User: My target is an acyl carrier protein from Streptomyces: MASSRERLVVLLVEVFEVDEQEIVPEASLGELGIDSLGALELHANIYRRWRLALEQNDAGTEMTVGEVCRRMDVAAGQMVRP

The starting nanobody is: QVQLVESGGGSVQAGGSLRLSCAASGKTFHLDIFGWFRQAPGKEREGVAALNRNDGSTYYADSVKGRFTVSLDNAKNTVYLQMNSLKPEDTALYYCAAEILSDYLSLEEDDYDYWGQGTQVTVSA

Predicted complex (target, then binder):
């Protein structure tokens, strides 16, 4: 099973057209060129593809790649799989 | 990037069969879901069939269930739609689509990341 980081990197590169070389844990979504609408779309993509409902009570573009991954891991730990 | 190219469309009489092919090329490793869609003149595009590459599961629209079969040849990166017992109402432009990194089948067009150009299927009464 691909890790949250692996899944997020591919999503950012393929769907959001982010340069893979710029994707490091401390980079904010805003630094990757993702505006407020893009951040909402990213969260929607994460839910649609993996049913991971991330917390959305923070400013979207200031969130880092590392924090998105952490929230994905938390959401995945809350899932029940048969 | 990913390219999807459909082929196999054509004209057939009601009751006939056709097999559509969709060849995927480029960065295909992450393609998890393949879908077939169709658009008849004057209608919205609708999902027809979907396949999960990882577990082989499939899902069909009610209108084609039992008549259409989606399958995948992993070695050729090619998805097929076998269409049997064709009816005039199956006449449409048929599209192949693919979604990266997804666990879930979908017949919703907005869920798909890559699209082919379409191939025409015409079924005469």
């Amino acid at each position: 099973m691909a890790s949250s980081r692996e899944r997020l990197v591919v999503l950012l590169v393929e769907v959001f057209e982010v340069d893979e070389q710029e994707i490091v844990p401390e980079a904010s979504l805003g630094e990757l060129g993702i505006d407020s609408l893009g951040a909402l779309e990213l969260h929607a993509n994460i839910y649609r593809r993996w049913r991971l409902a991330l917390e959305q009570n923070d400013a979207g573009t200031e969130m880092t790649v590392g924090e998105v991954c952490r929230r994905m891991d938390v959401a995945a730990g809350q899932m029940v799989r048969p | 990037q990913v390219q999807l190219v459909e082929s196999g469309g054509g004209s057939v009489q009601a009751g006939g069969s056709l097999r559509l092919s969709c060849a995927a090329s480029g960065k295909t490793f992450h393609l998890d879901i393949f879908g077939w869609f169709r658009q008849a003149p004057g209608k919205e595009r609708e999902g027809v069939a979907a396949l999960n590459r990882n577990d082989g599961s499939t899902y069909y629209a009610d209108s084609v269930k039992g008549r259409f079969t989606v399958s995948l040849d992993n070695a050729k990166n090619t998805v097929y739609l076998q269409m049997n017992s064709l009816k005039p109402e199956d006449t449409a432009l048929y599209y192949c689509a693919a979604e990266i990194l997804s666990d879930y089948l979908s017949l919703e067009e907005d869920d798909y990341d890559y699209w082919g150009q379409g191939t025409q299927v015409t079924v005469s009464a």

How does it sit?

Advisor: All structures and binding effects discussed here are computed, not measured. With each chain numbered sequentially, the nanobody binds mainly through CDR3. Its Ile100 and Leu101 lie against a target helix bearing Arg7, Val10, Glu14 and Val15, while the loop's backbone hydrogen-bonds to the target's Arg49 and Trp50. The binder's Glu99, Asp111 and Asp113 form salt bridges in the target's Arg48 and Arg49 patch. From CDR1, His30 touches the target's Val10.

User: What happens with valine in place of the binder's Leu101 and tryptophan in place of its Asp103?

Advisor: Leu101 packs against the target's Arg7, Val10 and Trp50; Asp103 pairs with its Arg81 and shares a backbone hydrogen bond with Arg49. Predicted binding is stronger, making this mutant the incumbent, the design to beat. Val101 still touches Val10 and Trp50, while Trp103 keeps the backbone bond and spreads over Met1, Arg7, Trp50 and Met79. That largely nonpolar surface plausibly suits an indole ring, though neither change is tested alone.

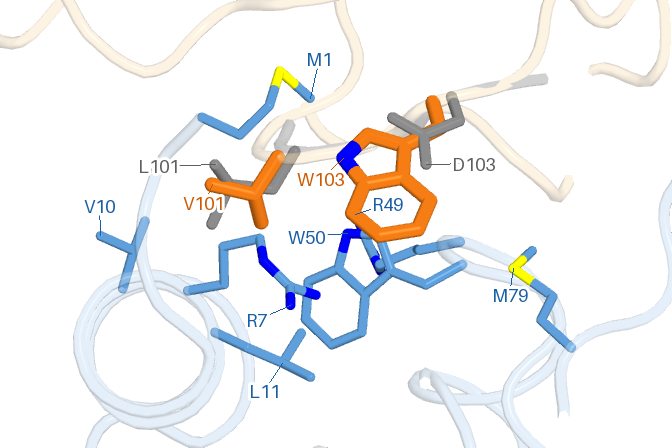
Valine at 101 and tryptophan at 103 near the target's Val10, Trp50 and Met79, with old side chains gray, new ones orange and target residues blue. Throughout, dashed lines are the polar contacts of just the one model drawn; the discussion ignores those that don't recur across predictions.

User: And histidine in place of Tyr104, with glutamate in place of Asp110?

Advisor: Tyr104 rests on the target's Arg49, Trp50 and Arg51, whereas Asp110 only grazes Arg48. The mutant ranks lower. His104 retains Trp50 and Arg51 but loses Arg49, and Glu110 makes no lasting contact. The smaller ring may cover this patch less well.

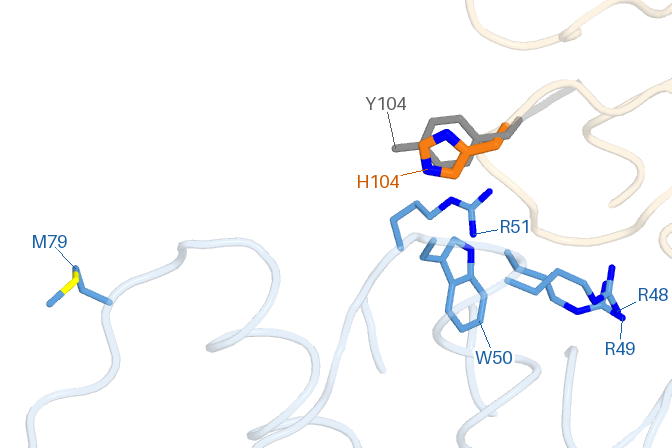
Histidine at 104 beside the target's Arg49, Trp50 and Arg51.

User: How about proline in place of Val101 and phenylalanine in place of Tyr114?

Advisor: Val101 packs on the target's Val10 and Trp50, with a backbone hydrogen bond to the latter; Tyr114 hydrogen-bonds to Glu14. Predicted binding is far weaker, and no reliable pose emerges. Proline lacks a backbone NH and phenylalanine a hydroxyl, so either could cost a hydrogen bond.

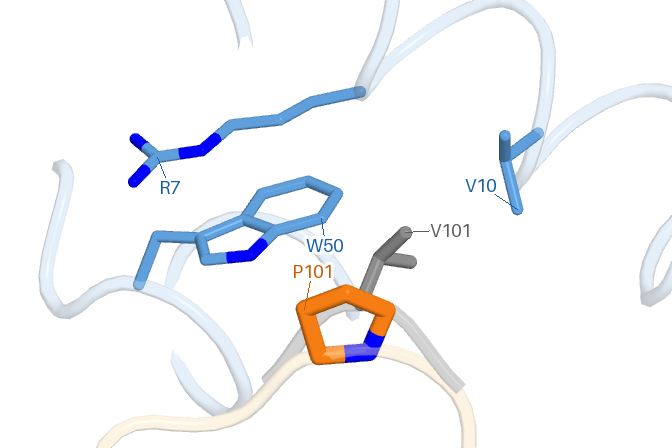
Proline at 101 with the target's Arg7, Val10 and Trp50.

User: Suppose we put histidine in place of Glu99 and leucine in place of Tyr114.

Advisor: Glu99 forms a salt bridge with the target's Arg49, and Tyr114 has its bond to Glu14. This mutant ranks far lower. Its placement is too uncertain for contacts to explain why.

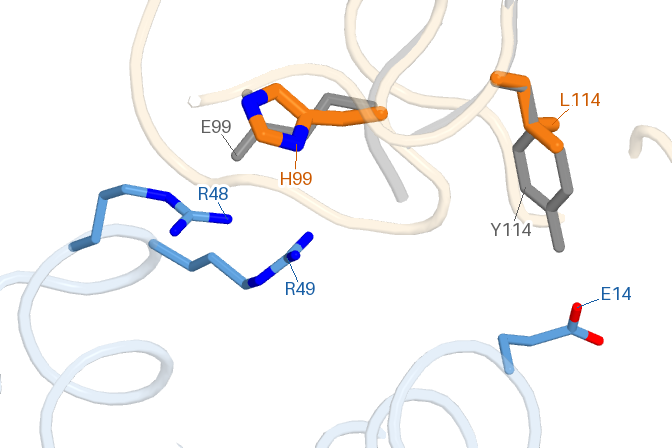
Histidine at 99 and leucine at 114, overlaid on the incumbent's pose near the target's Glu14, Arg48 and Arg49.

User: What about aspartate in place of both Val101 and Trp103?

Advisor: Together those residues cover the target's Val10, Trp50 and Met79. The pair is predicted to be strongly deleterious, with no dependable binding geometry. Carboxylates are costly to bury against nonpolar groups, a likely reason. The starting design accommodates Asp103, which casts suspicion on Asp101 without isolating it.

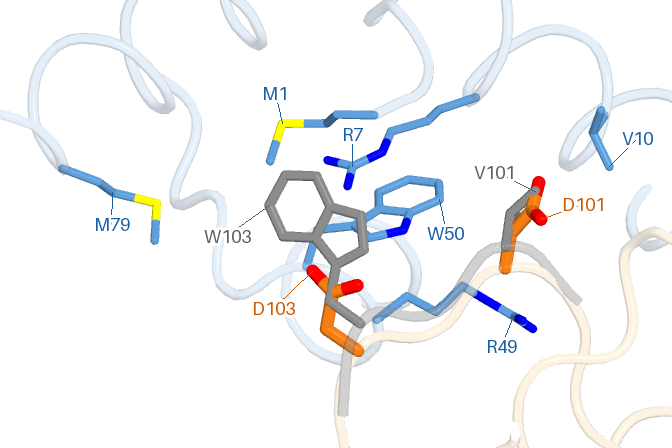
Aspartates at 101 and 103 near the target's Val10, Trp50 and Met79.

User: Glutamate in place of Ser102, and methionine in place of Tyr104?

Advisor: Ser102 nestles against the target's Arg49, and Tyr104 spans Arg49 through Arg51. The mutant is predicted to bind much more weakly, and its pose is unresolved. Glutamate might crowd the loop, or methionine might be a poor substitute for a flat ring.

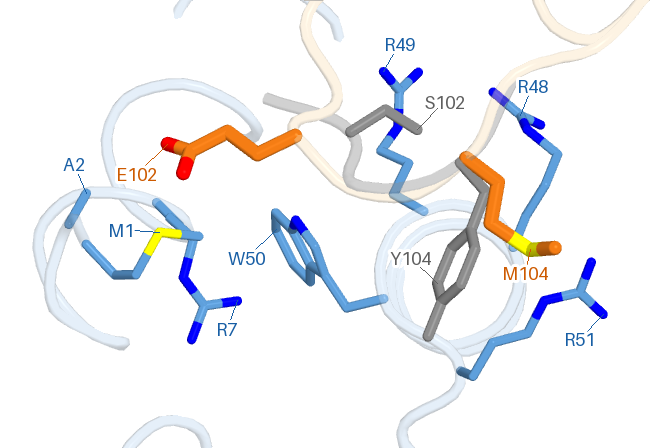
Glutamate at 102 and methionine at 104, superimposed on the incumbent's pose beside the target's Arg49, Trp50 and Arg51.

User: What does isolecuine in place of Glu99 do by itself?

Advisor: Glu99 is salt-bridged to the target's Arg49. The change is predicted to be beneficial, and this mutant becomes the incumbent. Ile99 merely brushes Arg49, but the binder's Ser102 gains a hydrogen bond to that residue's backbone. Perhaps isoleucine helps the loop settle, while Asp113 still answers the arginine's charge.

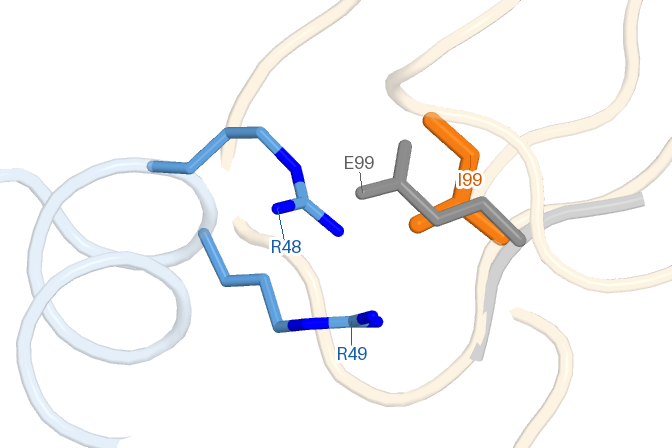
Isoleucine at 99 near the target's Arg48 and Arg49.

User: How do alanine in place of Tyr104 and glutamate in place of Asp113 fare?

Advisor: Tyr104 lies across the target's Arg49, Trp50 and Arg51, and Asp113 pairs with Arg49. Predicted binding is much weaker. Glu113 preserves the salt bridge, but Ala104 hardly reaches the target, and the binder's Trp103 loses a contact with Arg81. The missing ring is the likelier cause.

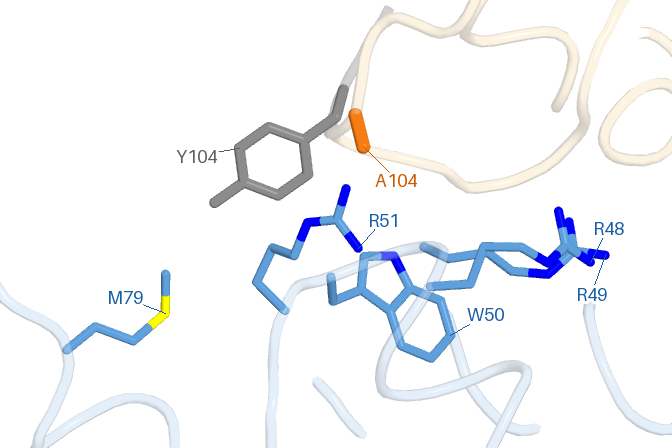
Alanine at 104 facing the target's Arg49, Trp50 and Arg51.

User: And glutamate in place of Asp110 alone?

Advisor: Asp110 makes only glancing contact with the target's Arg48. The change is predicted to be neutral, so the incumbent stays. Glu110 is just as peripheral, which suggests that His104 caused the earlier loss when the two were paired.

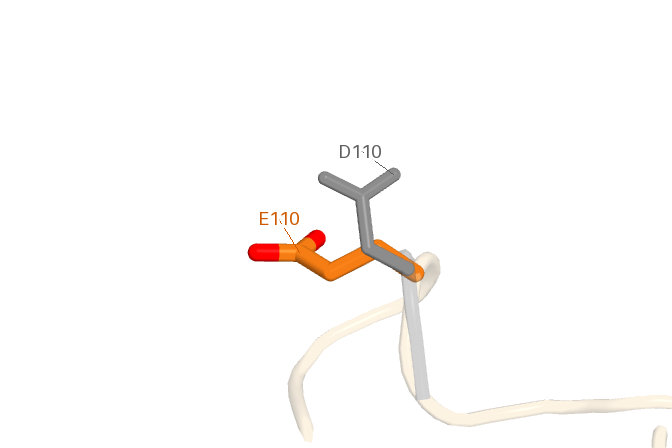
Glutamate at 110, with no target residue near enough to draw.

User: Consider threonine in place of His30 and lysine in place of Tyr114.

Advisor: His30 touches the target's Val10, and Tyr114 hydrogen-bonds to Glu14. The mutant ranks higher and takes over as incumbent. Thr30 still packs on Val10, while Lys114 has no steady partner, so the tyrosine's bond appears dispensable. The binder's Val101 and Trp103 lose contacts with Arg7 and Arg81, respectively. This design also pairs the binder's Lys27 with Glu14, but the contacts do not clearly explain the gain or credit either change.

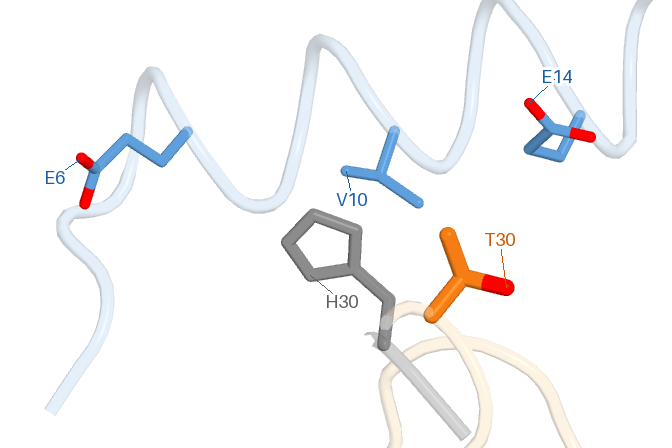
Threonine at 30 near the target's Val10 and Glu14.

User: What if we put arginine in place of both Thr30 and Trp103?

Advisor: Thr30 sits on the target's Val10, and Trp103 on its Arg7, Trp50 and Met79. Predicted binding is far weaker. Arg30 adds a salt bridge to Glu14, but Arg103, although keeping the backbone bond, gives up the packing and approaches Arg7. Lost nonpolar contact and charge repulsion probably outweigh the new bridge.

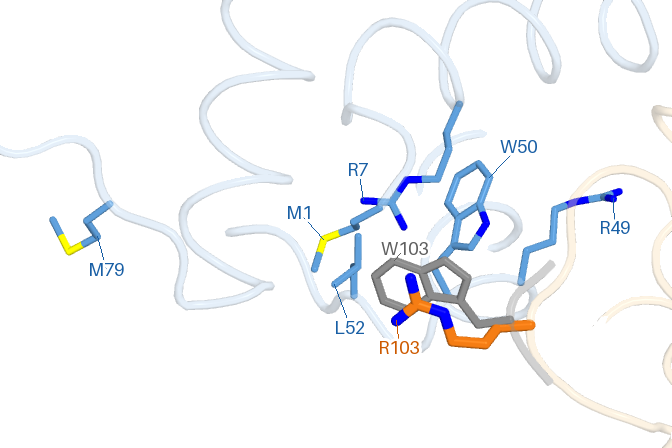
Arginine at 103 among the target's Arg7, Trp50 and Met79.

User: And just arginine in place of Thr30?

Advisor: Thr30's partner is the target's Val10. This mutant is predicted to bind more weakly. Arg30 still touches Val10, now without the Glu14 bridge, so its long, charged side chain seems to bring no benefit. The milder loss suggests that Arg103 contributed much of the previous one.

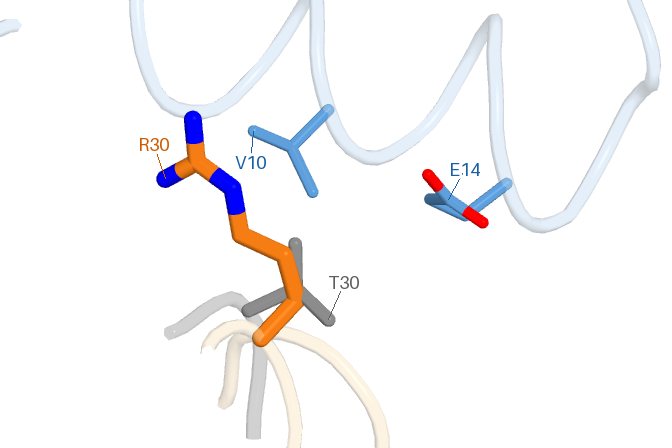
Arginine at 30 beside the target's Val10 and Glu14.

User: How about aspartate in place of Ser102 and glutamate in place of Asp113?

Advisor: Both existing residues engage the target's Arg49, Ser102 through packing and a hydrogen bond to its backbone, Asp113 through a salt bridge. The mutant ranks far lower, with no trustworthy pose. Glu113 kept its bridge earlier, so Asp102 is more suspect: a carboxylate cannot donate a hydrogen bond as serine's hydroxyl can.

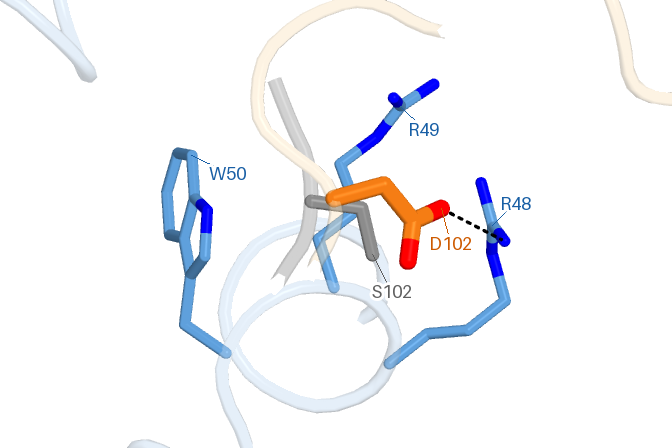
Aspartate at 102 near the target's Arg48, Arg49 and Trp50.

User: Asparagine in place of Ile100, with serine in place of Asp111?

Advisor: Ile100 packs on the target's Glu14 and Val15, and Asp111 packs and forms a salt bridge with Arg48. These changes are predicted to be strongly deleterious. Asn100 keeps only the backbone bond to Arg49, and Ser111 only a hydrogen bond involving backbone with Arg48. Lost packing and lost charge pairing could both contribute.

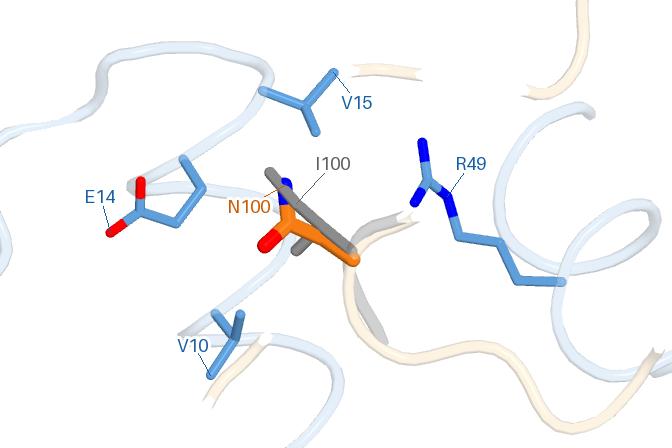
Asparagine at 100 near the target's Glu14, Val15 and Arg49.

User: What about phenylalanine in place of Val101 and arginine in place of Trp103?

Advisor: Val101 fits against the target's Val10, Leu11 and Trp50, and Trp103 covers Arg7, Trp50 and Met79. Predicted binding is much weaker. Phe101 reaches Ala2 and Arg7 but loses Leu11, while Arg103 holds only its backbone bond. The target's Glu14 switches from the binder's Lys27 to Lys114. Losing the indole again seems costly, leaving phenylalanine's own effect unclear.

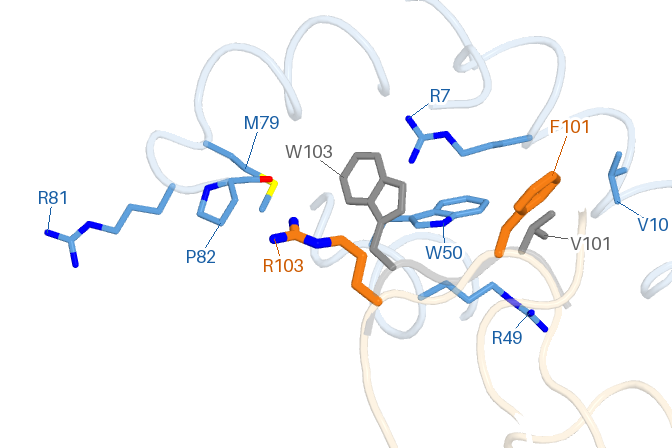
Phenylalanine at 101 and arginine at 103 around the target's Arg7, Val10, Trp50 and Met79.

User: And asparagine in place of Thr30, plus tyrosine in place of Ile99?

Advisor: Thr30 contacts the target's Val10, while Ile99 scarcely meets Arg49. The mutant ranks much lower. Asn30 stays on Val10, and Tyr99 packs on Arg49 and hydrogen-bonds to Arg48's backbone, but the bridge from the binder's Lys27 to Glu14 disappears. The bulky ring may shift the fit, though the contacts leave so large a loss unexplained.

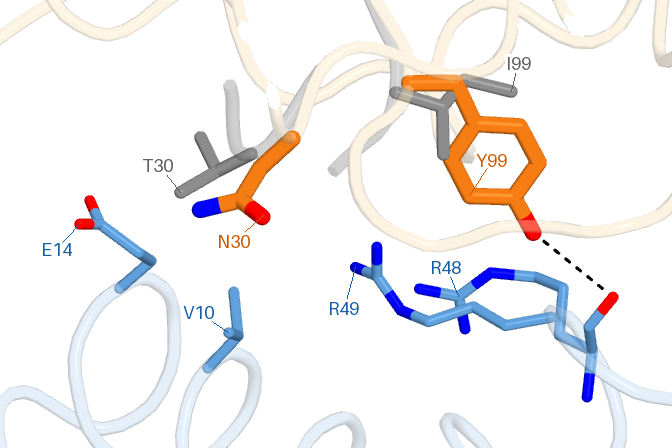
Asparagine at 30 and tyrosine at 99 with the target's Val10, Glu14, Arg48 and Arg49.

User: What happens with glutamate in place of Ile100 and glutamine in place of Asp111?

Advisor: Ile100 leans on the target's Glu14 and Val15, and Asp111 pairs with Arg48. The mutant is predicted to bind far more weakly and cannot be placed with confidence. Glu100 would presumably face a like charge in Glu14, while neutral glutamine cannot form the salt bridge.

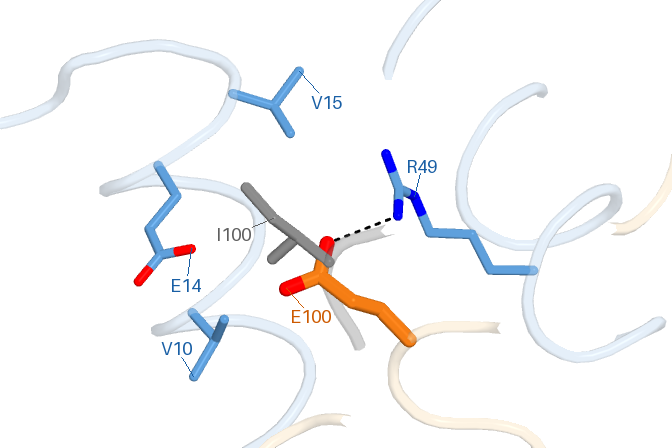
Glutamate at 100 near the target's Glu14, Val15 and Arg49.

User: Which design is best overall?

Advisor: The incumbent carrying Thr30, Ile99, Val101, Trp103 and Lys114 ranks far higher than the start, with a confidently predicted interface. Its sequence is: QVQLVESGGGSVQAGGSLRLSCAASGKTFTLDIFGWFRQAPGKEREGVAALNRNDGSTYYADSVKGRFTVSLDNAKNTVYLQMNSLKPEDTALYYCAAIIVSWYLSLEEDDYDKWGQGTQVTVSA

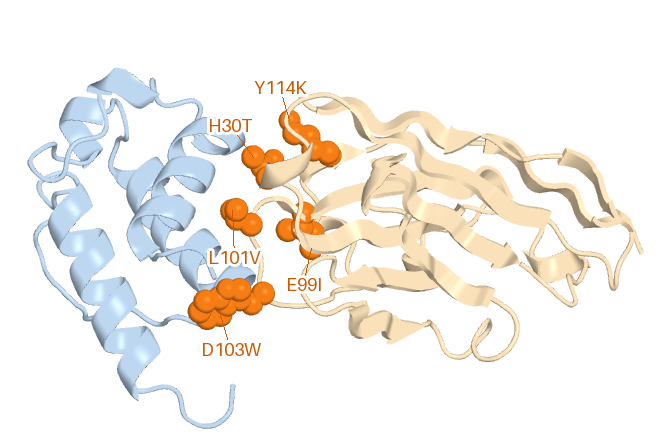
The final complex, with the target pale blue, the binder pale orange and side chains differing from the start as orange spheres.

User: So what does this target want from a binder?

Advisor: The predictions favor a CDR3 that hydrogen-bonds through its backbone to the target's Arg49 and Trp50 and packs closely around them. That means nonpolar Ile100 against the target's Glu14 and Val15, compact Val101 against Val10, Leu11 and Trp50, and small Ser102 bonding to Arg49. Large aromatics follow, with Trp103 over Arg7, Trp50 and Met79, and Tyr104 across Arg49 through Arg51.

Around this core, the favored design pairs its Asp111 and Asp113 with the target's Arg48 and Arg49, and its Lys27 with Glu14. Isoleucine outranks glutamate at binder position 99, threonine outranks arginine at 30, and 110 accepts either acid.

The predictions argue against charged residues at binder positions 100 through 103, proline at 101, smaller side chains at 104 and removing the charge at 111, although those warnings all come from paired changes.